Target, an EthD domain-containing protein from Massarineae (possibly a single domain of it): MKFTLTHYRKAGRTHEEFMEWLVLVHLPKAIPIFQKHGITGYALFDTPATINDPFRQAIQQVNPTWEVADYDCFIEYTLPSVDTITNVMGDPEWIEAVSDQYDYVDVTKALLSVGTHTQYLAGGNVLSPPTIL

Starting design, a 90-residue minibinder: HKKTKREEFEEYVEIIRNSLDKNLERSMDDLVELLKEQGLEAIEKFLNGEFPFYLAGLKKNGLDEYEEELKKFLKKKGDYIIEKLKERAQ

Predicted structure:
């Protein structure tokens, strides 16, 4: 199954400082702990201003009722169950590994989801023909 | 020498204490703003979101016999955090 969450950077941090910390400082500590608990995938969706700012301006001209997301990143975990999240968060190694997180992450903001992922098209190829019924 | 269950529990609590102390120091301004904007209920909800994970971790490490002691520690720590946020918000 998939678990997703968003991160917003702490006020006073730049997007670049936050992403640098996440990838170079946090992930090296986090990934071994993820592996220990049976997490099999971690995918990071970055939102650099050089791409998103022009896109946001363009969308405003197309449909003003549409919002371009303003999170700094979106993370997708592949894990066996929701219990995996609980197991990681209660692990003393994890508790220690994320002790610097609130210097970089806005603790008051996140959007979370749990779901499934099916790839119907990848690399220009149909992988799983749509079979809604 | 193999660690006793009591020693494992005390190490677990120390790790939690250090994490909560660092998180409060680093998140003070954000949590004060949350308190001002959404009130005490939002802070309690934030704290209650984390504490169940520590209790679940206790069980997963075979330390179930210390559950009531951990609950007492977490309540005292939560009360302390709320007190500090209220003092700062004035």
């Amino acid at each position: 199954m998939k678990f997703t969450l968003t991160h917003y950077r702490k006020a006073g941090r730049t997007h670049e400082e936050f992403m640098e910390w996440l990838v170079l400082v946090h992930l090296p500590k986090a990934i071994p702990i993820f592996q220990k608990h049976g997490i099999t995938g971690y995918a990071l969706f970055d939102t650099p201003a050089t791409i998103n700012d022009p896109f946001r301006q363009a969308i405003q001209q197309v449909n003003p009722t549409w919002e371009v997301a303003d999170y700094d990143c979106f993370i997708e975990y592949t894990l066996p169950s929701v219990d995996t999240i609980t197991n990681v968060m209660g692990d003393p190694e994890w508790i220690e590994a994320v002790s610097d997180q609130y210097d970089y992450v806005d603790v008051t903001k996140a959007l979370l989801s749990v779901g499934t992922h099916t790839q119907y098209l990848a690399g220009g190829n149909v992988l799983s023909p749509p079979t809604i019924l | 020498h193999k660690k006793t269950k009591r020693e494992e529990f005390e190490e677990y609590v120390e790790i939690i204490r250090n994490s909560l102390d660092k998180n409060l120091e680093r998140s003070m301004d954000d949590l004060v703003e949350l308190l001002k904007e959404q009130g005490l209920e939002a802070i309690e909800k934030f704290l209650n979101g984390e504490f169940p994970f520590y209790l679940a971790g206790l069980k997963k490490n075979g330390l179930d016999e210390y559950e009531e002691e951990l609950k007492k520690f977490l309540k005292k720590k939560g009360d302390y955090i709320i007190e500090k946020l209220k003092e700062r918000a004035q």

The target site comprises the helical residues Thr86, Asn87, Met89, Gly90, Pro92, Ile95, Glu96, Ser99, Asp100, Tyr102 and Asp103, together with the loop residues Lys10, Val105, Asp106, Val107 and Thr108. All structures and binding effects described here are computed, not measured. Every mutation is in the binder, and each variant is made from and compared with the running best. Initially this is the starting design, which cannot be placed reliably on the target.

## Variant 1

p.Ser19Ala removes a hydroxyl from helix 1, at a position with no known partners. The change is predicted to be neutral. Placement stays uncertain, and the starting design is retained.

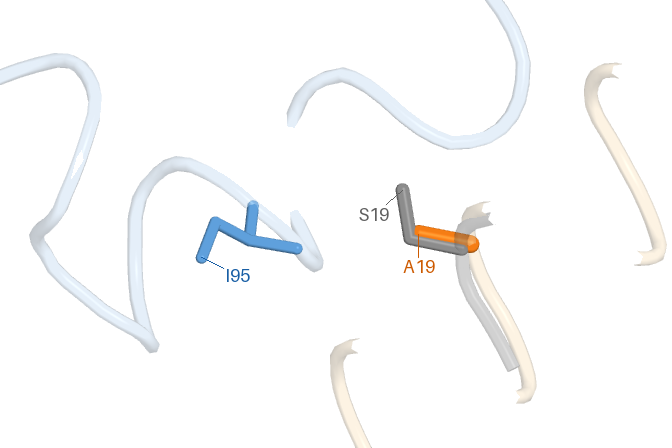
p.Ser19Ala beside target Ile95, with the old side chain in gray, the new one in orange and target residues in blue. Throughout, dashed lines are the polar contacts of just the one model drawn; a bond that most other predictions lack is treated as absent in the text.

## Variant 2

p.Ser27Gln lengthens a polar side chain in helix 1, again without established contacts. Predicted affinity is lower, and the mutation is dropped. With neither design reliably docked, the cause is unclear.

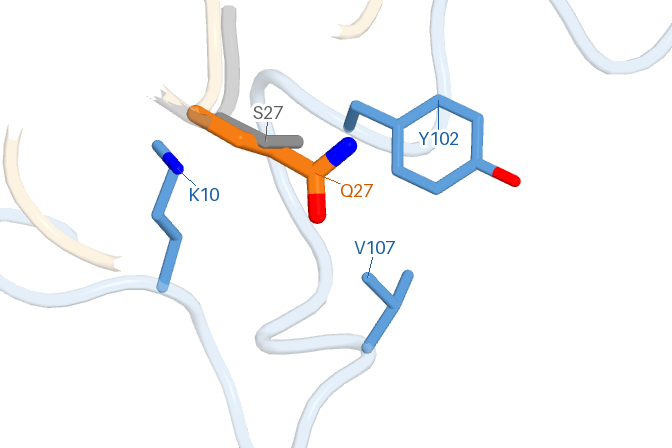
p.Ser27Gln with target Lys10, Tyr102 and Val107.

## Variant 3

p.Lys22Glu reverses a charge in helix 1, where the lysine's partners are undetermined. This is predicted to be deleterious, so Lys22 stays. The model is too uncertain to tie the loss to any target residue.

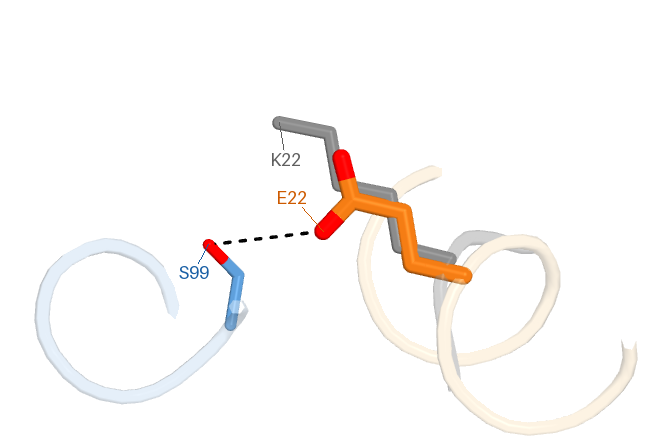
p.Lys22Glu near target Ser99.

## Variant 4

p.Asp30Gln in helix 1 and p.Glu50Ile in helix 2 remove two acidic groups, neither with assignable contacts. Predicted affinity falls and both are discarded. The binding mode remains unresolved, and the two effects cannot be separated.

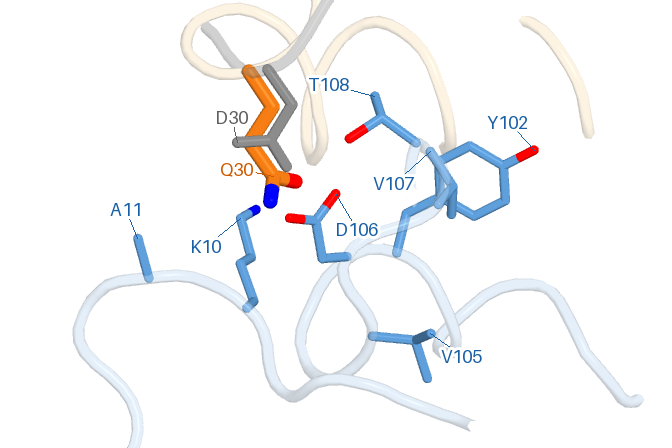
p.Asp30Gln with target Lys10, Tyr102 and Val105 to Thr108.

## Variant 5

p.Ser19Gly deletes the side chain of the still unplaced Ser19 in helix 1. The predicted effect is negative, and the variant is set aside. No dependable complex emerges, but since alanine is tolerated here, glycine's weak helix propensity is a likelier cause than the missing hydroxyl.

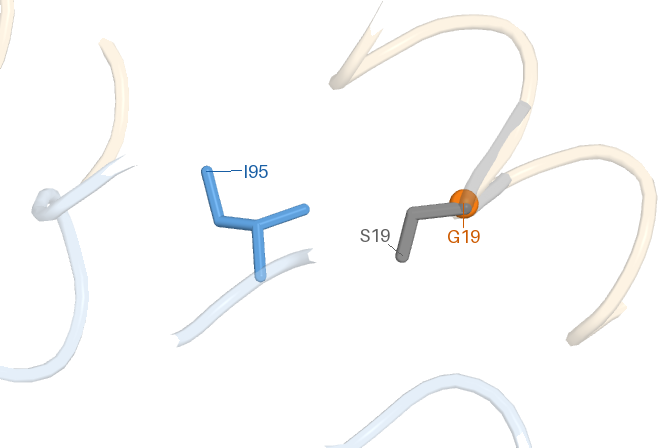
p.Ser19Gly near target Ile95.

## Variant 6

p.Asp30Asn neutralizes the helix 1 aspartate, whose partners are still unknown, while keeping its shape. The mutation is predicted to be damaging and is not kept. Docking remains uncertain, though a loss from so conservative a swap suggests that the charge matters.

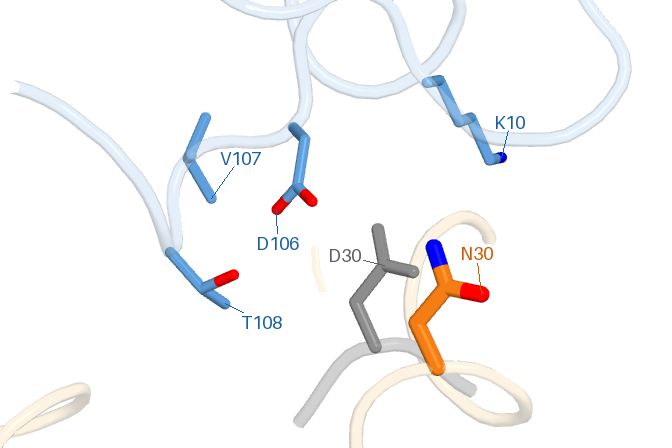
p.Asp30Asn with target Lys10, Asp106, Val107 and Thr108.

## Variant 7

p.Tyr54Lys replaces a helix 2 aromatic residue, which has no defined contacts, with a flexible cation. Predicted affinity is lower, leaving the starting design as the running best. The ring may be needed for packing, but there is no trustworthy complex to check this against.

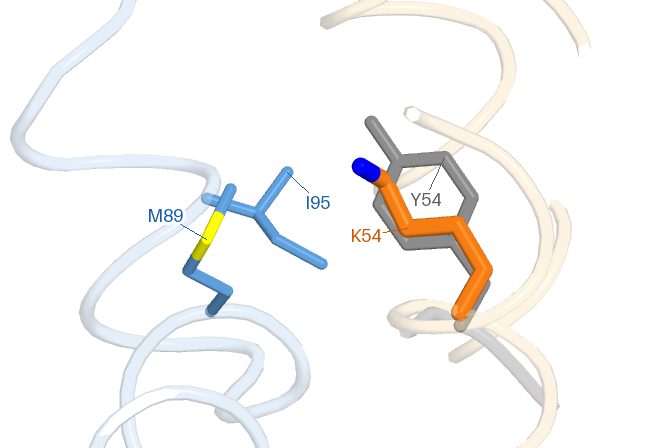
p.Tyr54Lys with target Met89 and Ile95.

## Variant 8

p.Tyr12Phe and p.Ser27Gly each remove a hydroxyl from helix 1, at positions with no established partners. Together they are predicted to be beneficial, and the variant becomes the running best.

The binder now adopts a well-defined position, with Phe12 resting against target Pro92 and Gly27 grazing target Lys10 and Tyr102. A purely nonpolar ring may suit the proline, and glycine may permit a closer approach, but neither mutation can be credited alone.

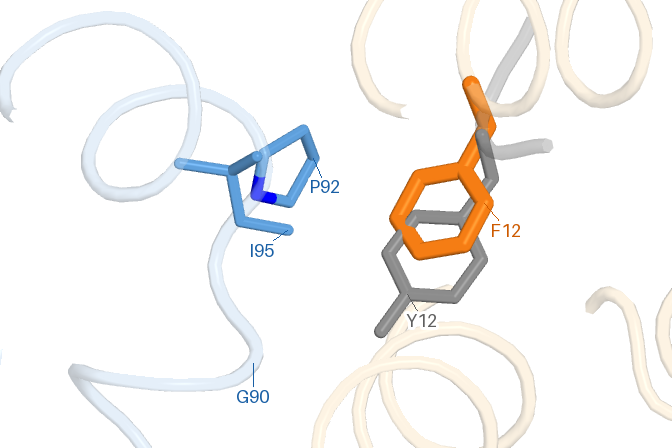
p.Tyr12Phe with target Gly90, Pro92 and Ile95.

## Variant 9

p.Ile15Trp and p.Arg26Thr both alter helix 1. Ile15 sits against target Pro92, Ile95 and Glu96. Arg26 lies along target Asp100, Tyr102 and Asp103, forming a salt bridge with Asp103 and a hydrogen bond to the Ser99 backbone.

Predicted affinity falls sharply and the pair is rejected. The binder no longer docks reliably. Tryptophan may be too bulky, and threonine lacks arginine's reach and charge, so either could be responsible.

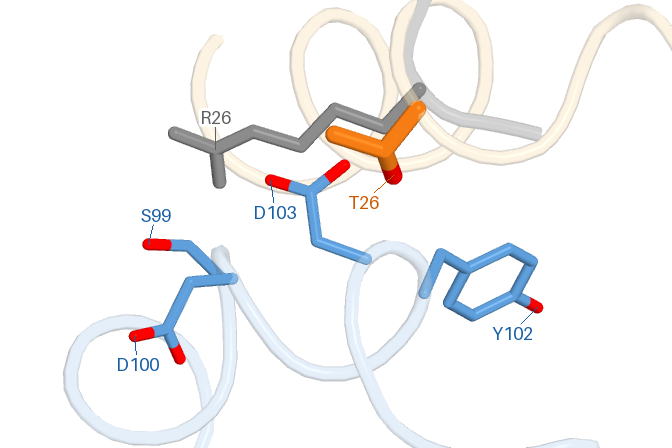
p.Arg26Thr, laid onto the earlier design's pose, with target Ser99, Asp100, Tyr102 and Asp103.

## Variant 10

p.Ser19Ala returns in the docked binder, where Ser19 just brushes target Ile95. It is predicted to be neutral, and the running best is unchanged. Alanine makes the same faint contact, suggesting that the hydroxyl contributes little.

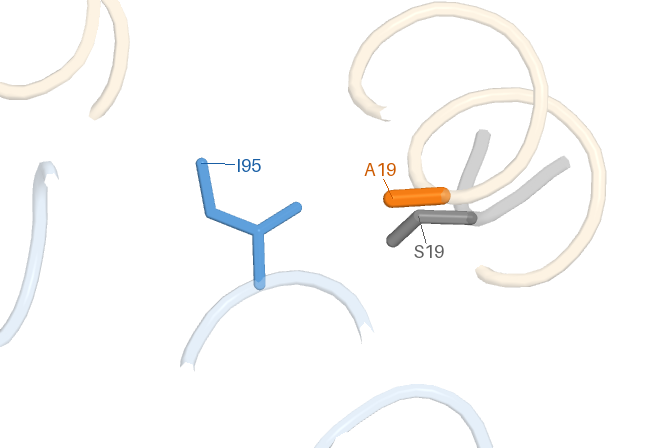
p.Ser19Ala next to target Ile95.

## Variant 11

p.Ser19Ala is combined with p.Asn61Met in helix 2 and p.Lys71Glu in helix 3. Ser19 brushes target Ile95, Asn61 grazes target Pro92, and Lys71 has no persistent target contact. Predicted affinity is much higher, and all three are carried forward.

Met61 settles against target Pro92, and binder Phe12 now also reaches target Ile95. Ala19 keeps its faint contact, while Glu71 has no steady partner on the target. Since p.Ser19Ala alone is neutral, better nonpolar coverage of the proline is a plausible explanation, although an indirect contribution from Glu71 cannot be excluded.

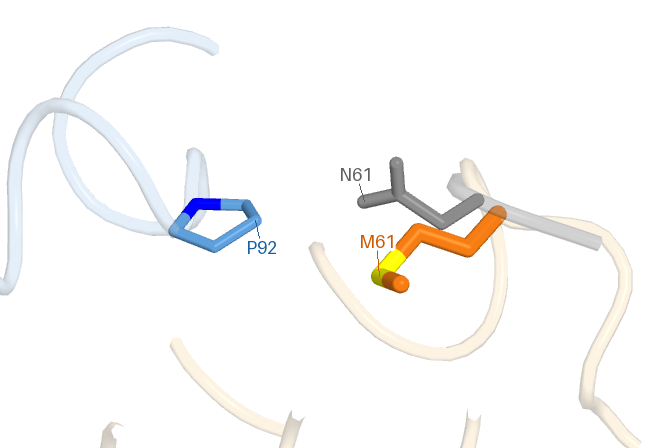
p.Asn61Met beside target Pro92.

## Variant 12

p.Glu50Leu and p.Ala56Leu add leucines to helix 2. Glu50 hydrogen-bonds to target Tyr102, and Ala56 lightly contacts target Thr86. The predicted effect is negative, so neither is kept. Leu56 makes fuller contact with the threonine, but Leu50 loses hold of the target. The lost hydrogen bond may outweigh the added packing.

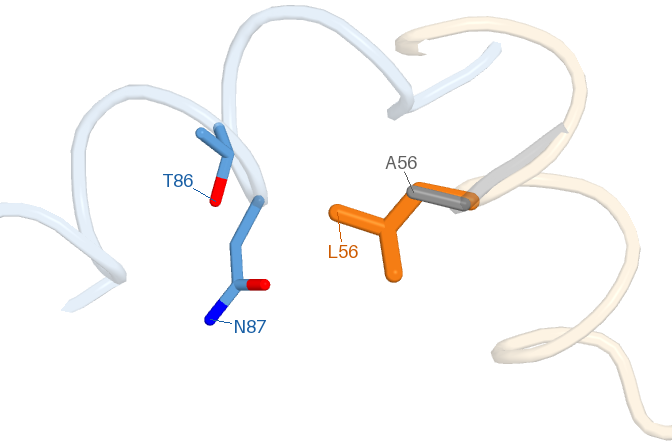
p.Ala56Leu with target Thr86 and Asn87.

## Variant 13

p.Leu31Phe enlarges a helix 1 residue that only skims target Thr108. The mutation is predicted to be advantageous and joins the running best. Phe31 nestles against target Tyr102, Val107 and Thr108. Its broad ring probably covers an aromatic and aliphatic surface that leucine leaves largely unused.

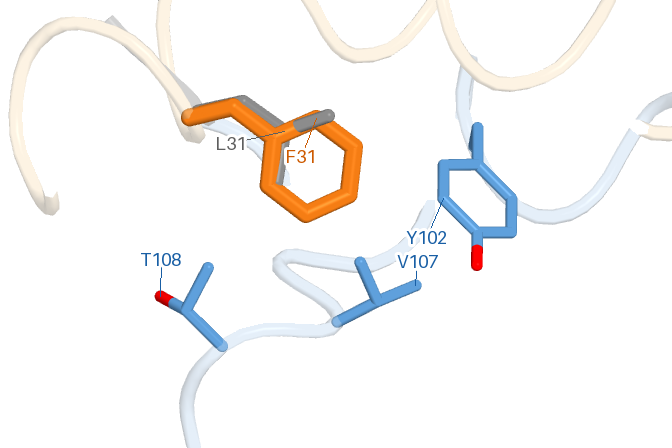
p.Leu31Phe with target Tyr102, Val107 and Thr108.

## Variant 14

p.Phe46Gly and p.Tyr54Phe change two helix 2 aromatics, which lie against target Val107 and Ile95 respectively. The pair is predicted to be strongly deleterious and is discarded.

Phe54 preserves the isoleucine contact, but Gly46 no longer engages the target, and binder Glu50 loses its hydrogen bond to target Tyr102. Removing the Phe46 ring is the likelier cause, though the tyrosine hydroxyl is not tested separately.

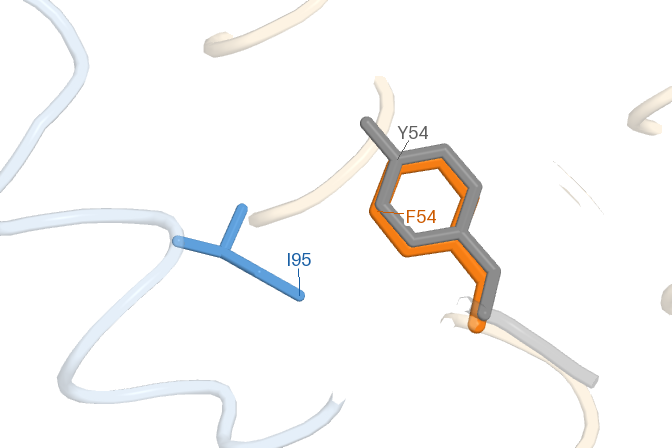
p.Tyr54Phe against target Ile95.

## Variant 15

p.Phe12Leu and p.Ala19Leu in helix 1 accompany p.Met61Gln in helix 2. Phe12 covers target Pro92 and Ile95, Ala19 brushes that isoleucine, and Met61 leans on the proline. Predicted affinity is far lower, and none is retained.

The complex becomes uncertain again. Losing the ring, crowding position 19 and making position 61 polar could each disturb the same nonpolar patch.

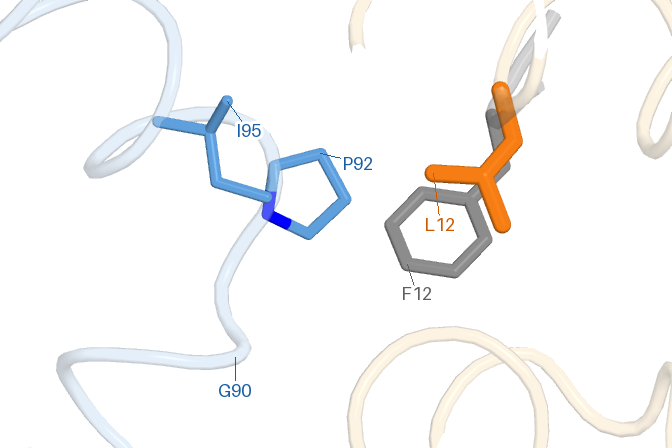
p.Phe12Leu with target Gly90, Pro92 and Ile95.

## Variant 16

p.Phe12Met replaces the helix 1 ring that covers target Pro92 and Ile95, while p.Glu50Lys replaces the helix 2 hydrogen-bond partner of target Tyr102. Predicted affinity falls steeply, and the running best stands. Met12 holds only the proline, and Lys50 merely grazes the tyrosine, unable to accept a hydrogen bond as glutamate can. Both losses may contribute.

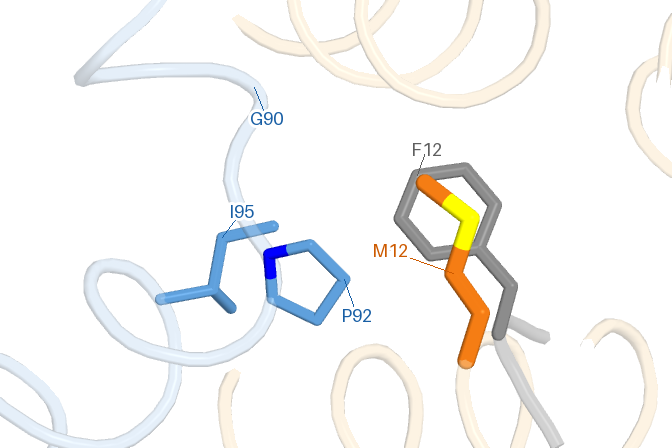
p.Phe12Met with target Gly90, Pro92 and Ile95.

## Variant 17

p.Phe12Pro alone replaces the helix 1 side chain spanning target Pro92 and Ile95. It is predicted to be highly damaging, so Phe12 stays.

Binder Pro12 still meets target Pro92 but misses Ile95, and a new contact between binder Lys60 and target Asn87 does not compensate. As with methionine, the shortfall may reflect the missing ring, and proline may also distort the helix.

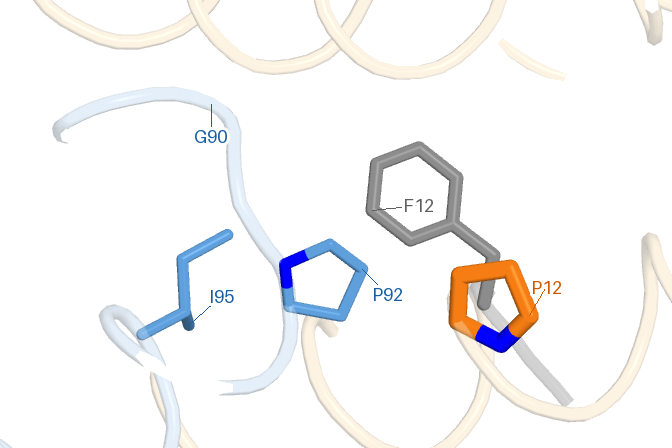
p.Phe12Pro with target Gly90, Pro92 and Ile95.

## Variant 18

p.Ala19Glu in helix 1 comes with p.Phe46Met and p.Ala56Val in helix 2. Ala19 and Ala56 lightly contact target Ile95 and Thr86 respectively, and Phe46 rests on target Val107. The predicted effect is strongly negative, and all three are dropped.

Glu19 presses against target Ile95 and Ser99, Val56 skims target Thr86 and Asn87, and Met46 has no lasting target contact. Elsewhere, binder Phe12 loses target Ile95, binder Phe31 loses target Thr108, and binder Glu50 loses its hydrogen bond to target Tyr102. Such scattered losses suggest a shift of the whole interface, with no single mutation demonstrably responsible.

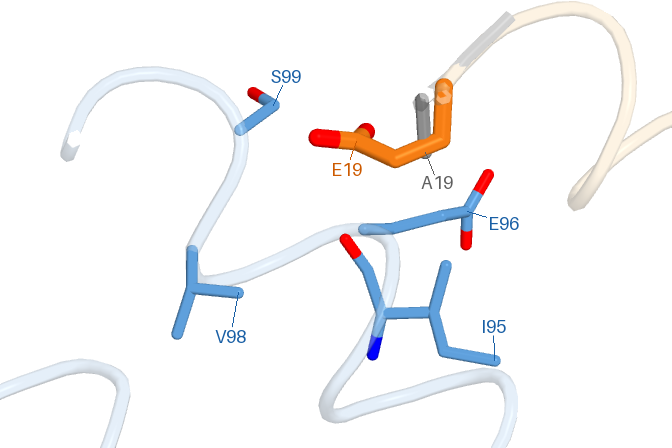
p.Ala19Glu with target Ile95, Glu96, Val98 and Ser99.

## Variant 19

p.Pro52Phe replaces a helix 2 proline that makes no consistent contact with the target. Predicted affinity rises, and this variant becomes the running best. Phe52 only grazes target Thr86, which hardly explains the gain. Removing a proline may instead steady the helix that carries binder Phe53 and Tyr54.

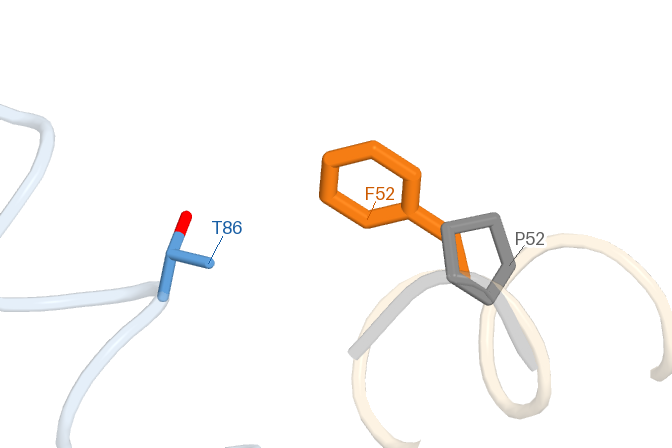
p.Pro52Phe near target Thr86.

## The final design and the target's preferences

The best design overall is variant 19: HKKTKREEFEEFVEIIRNALDKNLERGMDDFVELLKEQGLEAIEKFLNGEFFFYLAGLKKMGLDEYEEELEKFLKKKGDYIIEKLKERAQ

It carries p.Tyr12Phe, p.Ser19Ala, p.Ser27Gly, p.Leu31Phe, p.Pro52Phe, p.Asn61Met and p.Lys71Glu. Its predicted affinity is far higher than that of the starting design, and its interface is modelled with confidence.

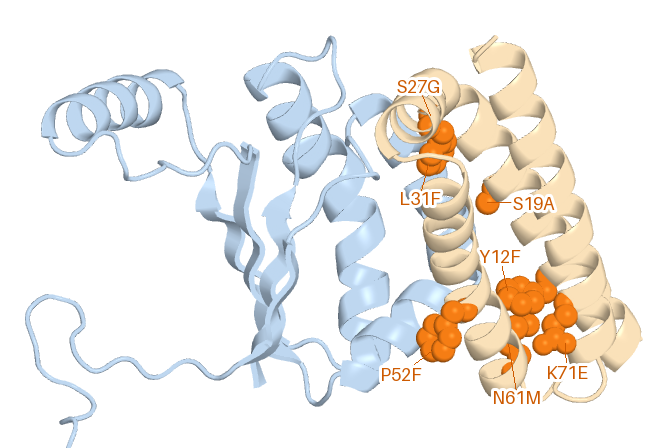
The final complex, with the target in pale blue, the binder in pale orange and side chains that differ from the start as orange spheres.

The predictions favor nonpolar coverage of two target patches. Around target Pro92 and Ile95, this comes from binder Phe12, Ile15, Tyr54 and Met61, with binder Phe53 nearby on target Thr86 and Met89. Around target Tyr102, Val107 and Thr108, it comes from binder Phe31, Leu34 and Phe46. Aromatic rings appear especially suitable at binder positions 12, 31 and 46.

Polar residues complete the modelled interface. Binder Arg26 forms a salt bridge with target Asp103 and hydrogen-bonds to target Ser99 and Lys10. Binder Asp30 pairs with target Lys10 and is favored over asparagine despite lying near the like-charged target Asp106. Binder Lys22 and Asn23 rest against target Ser99 and Tyr102 respectively. Glutamate also looks worth keeping at binder position 50, although its hydrogen bond to target Tyr102, seen in earlier models, is not among the final design's contacts.

The predictions argue against proline at binder positions 12 and 52, glycine at 19, glutamate at 22, glutamine at 27 and lysine at 54. They also discourage enlarging Ile15, Ala19 or Ala56 and replacing Arg26 or Phe46, though that evidence comes only from combined mutations.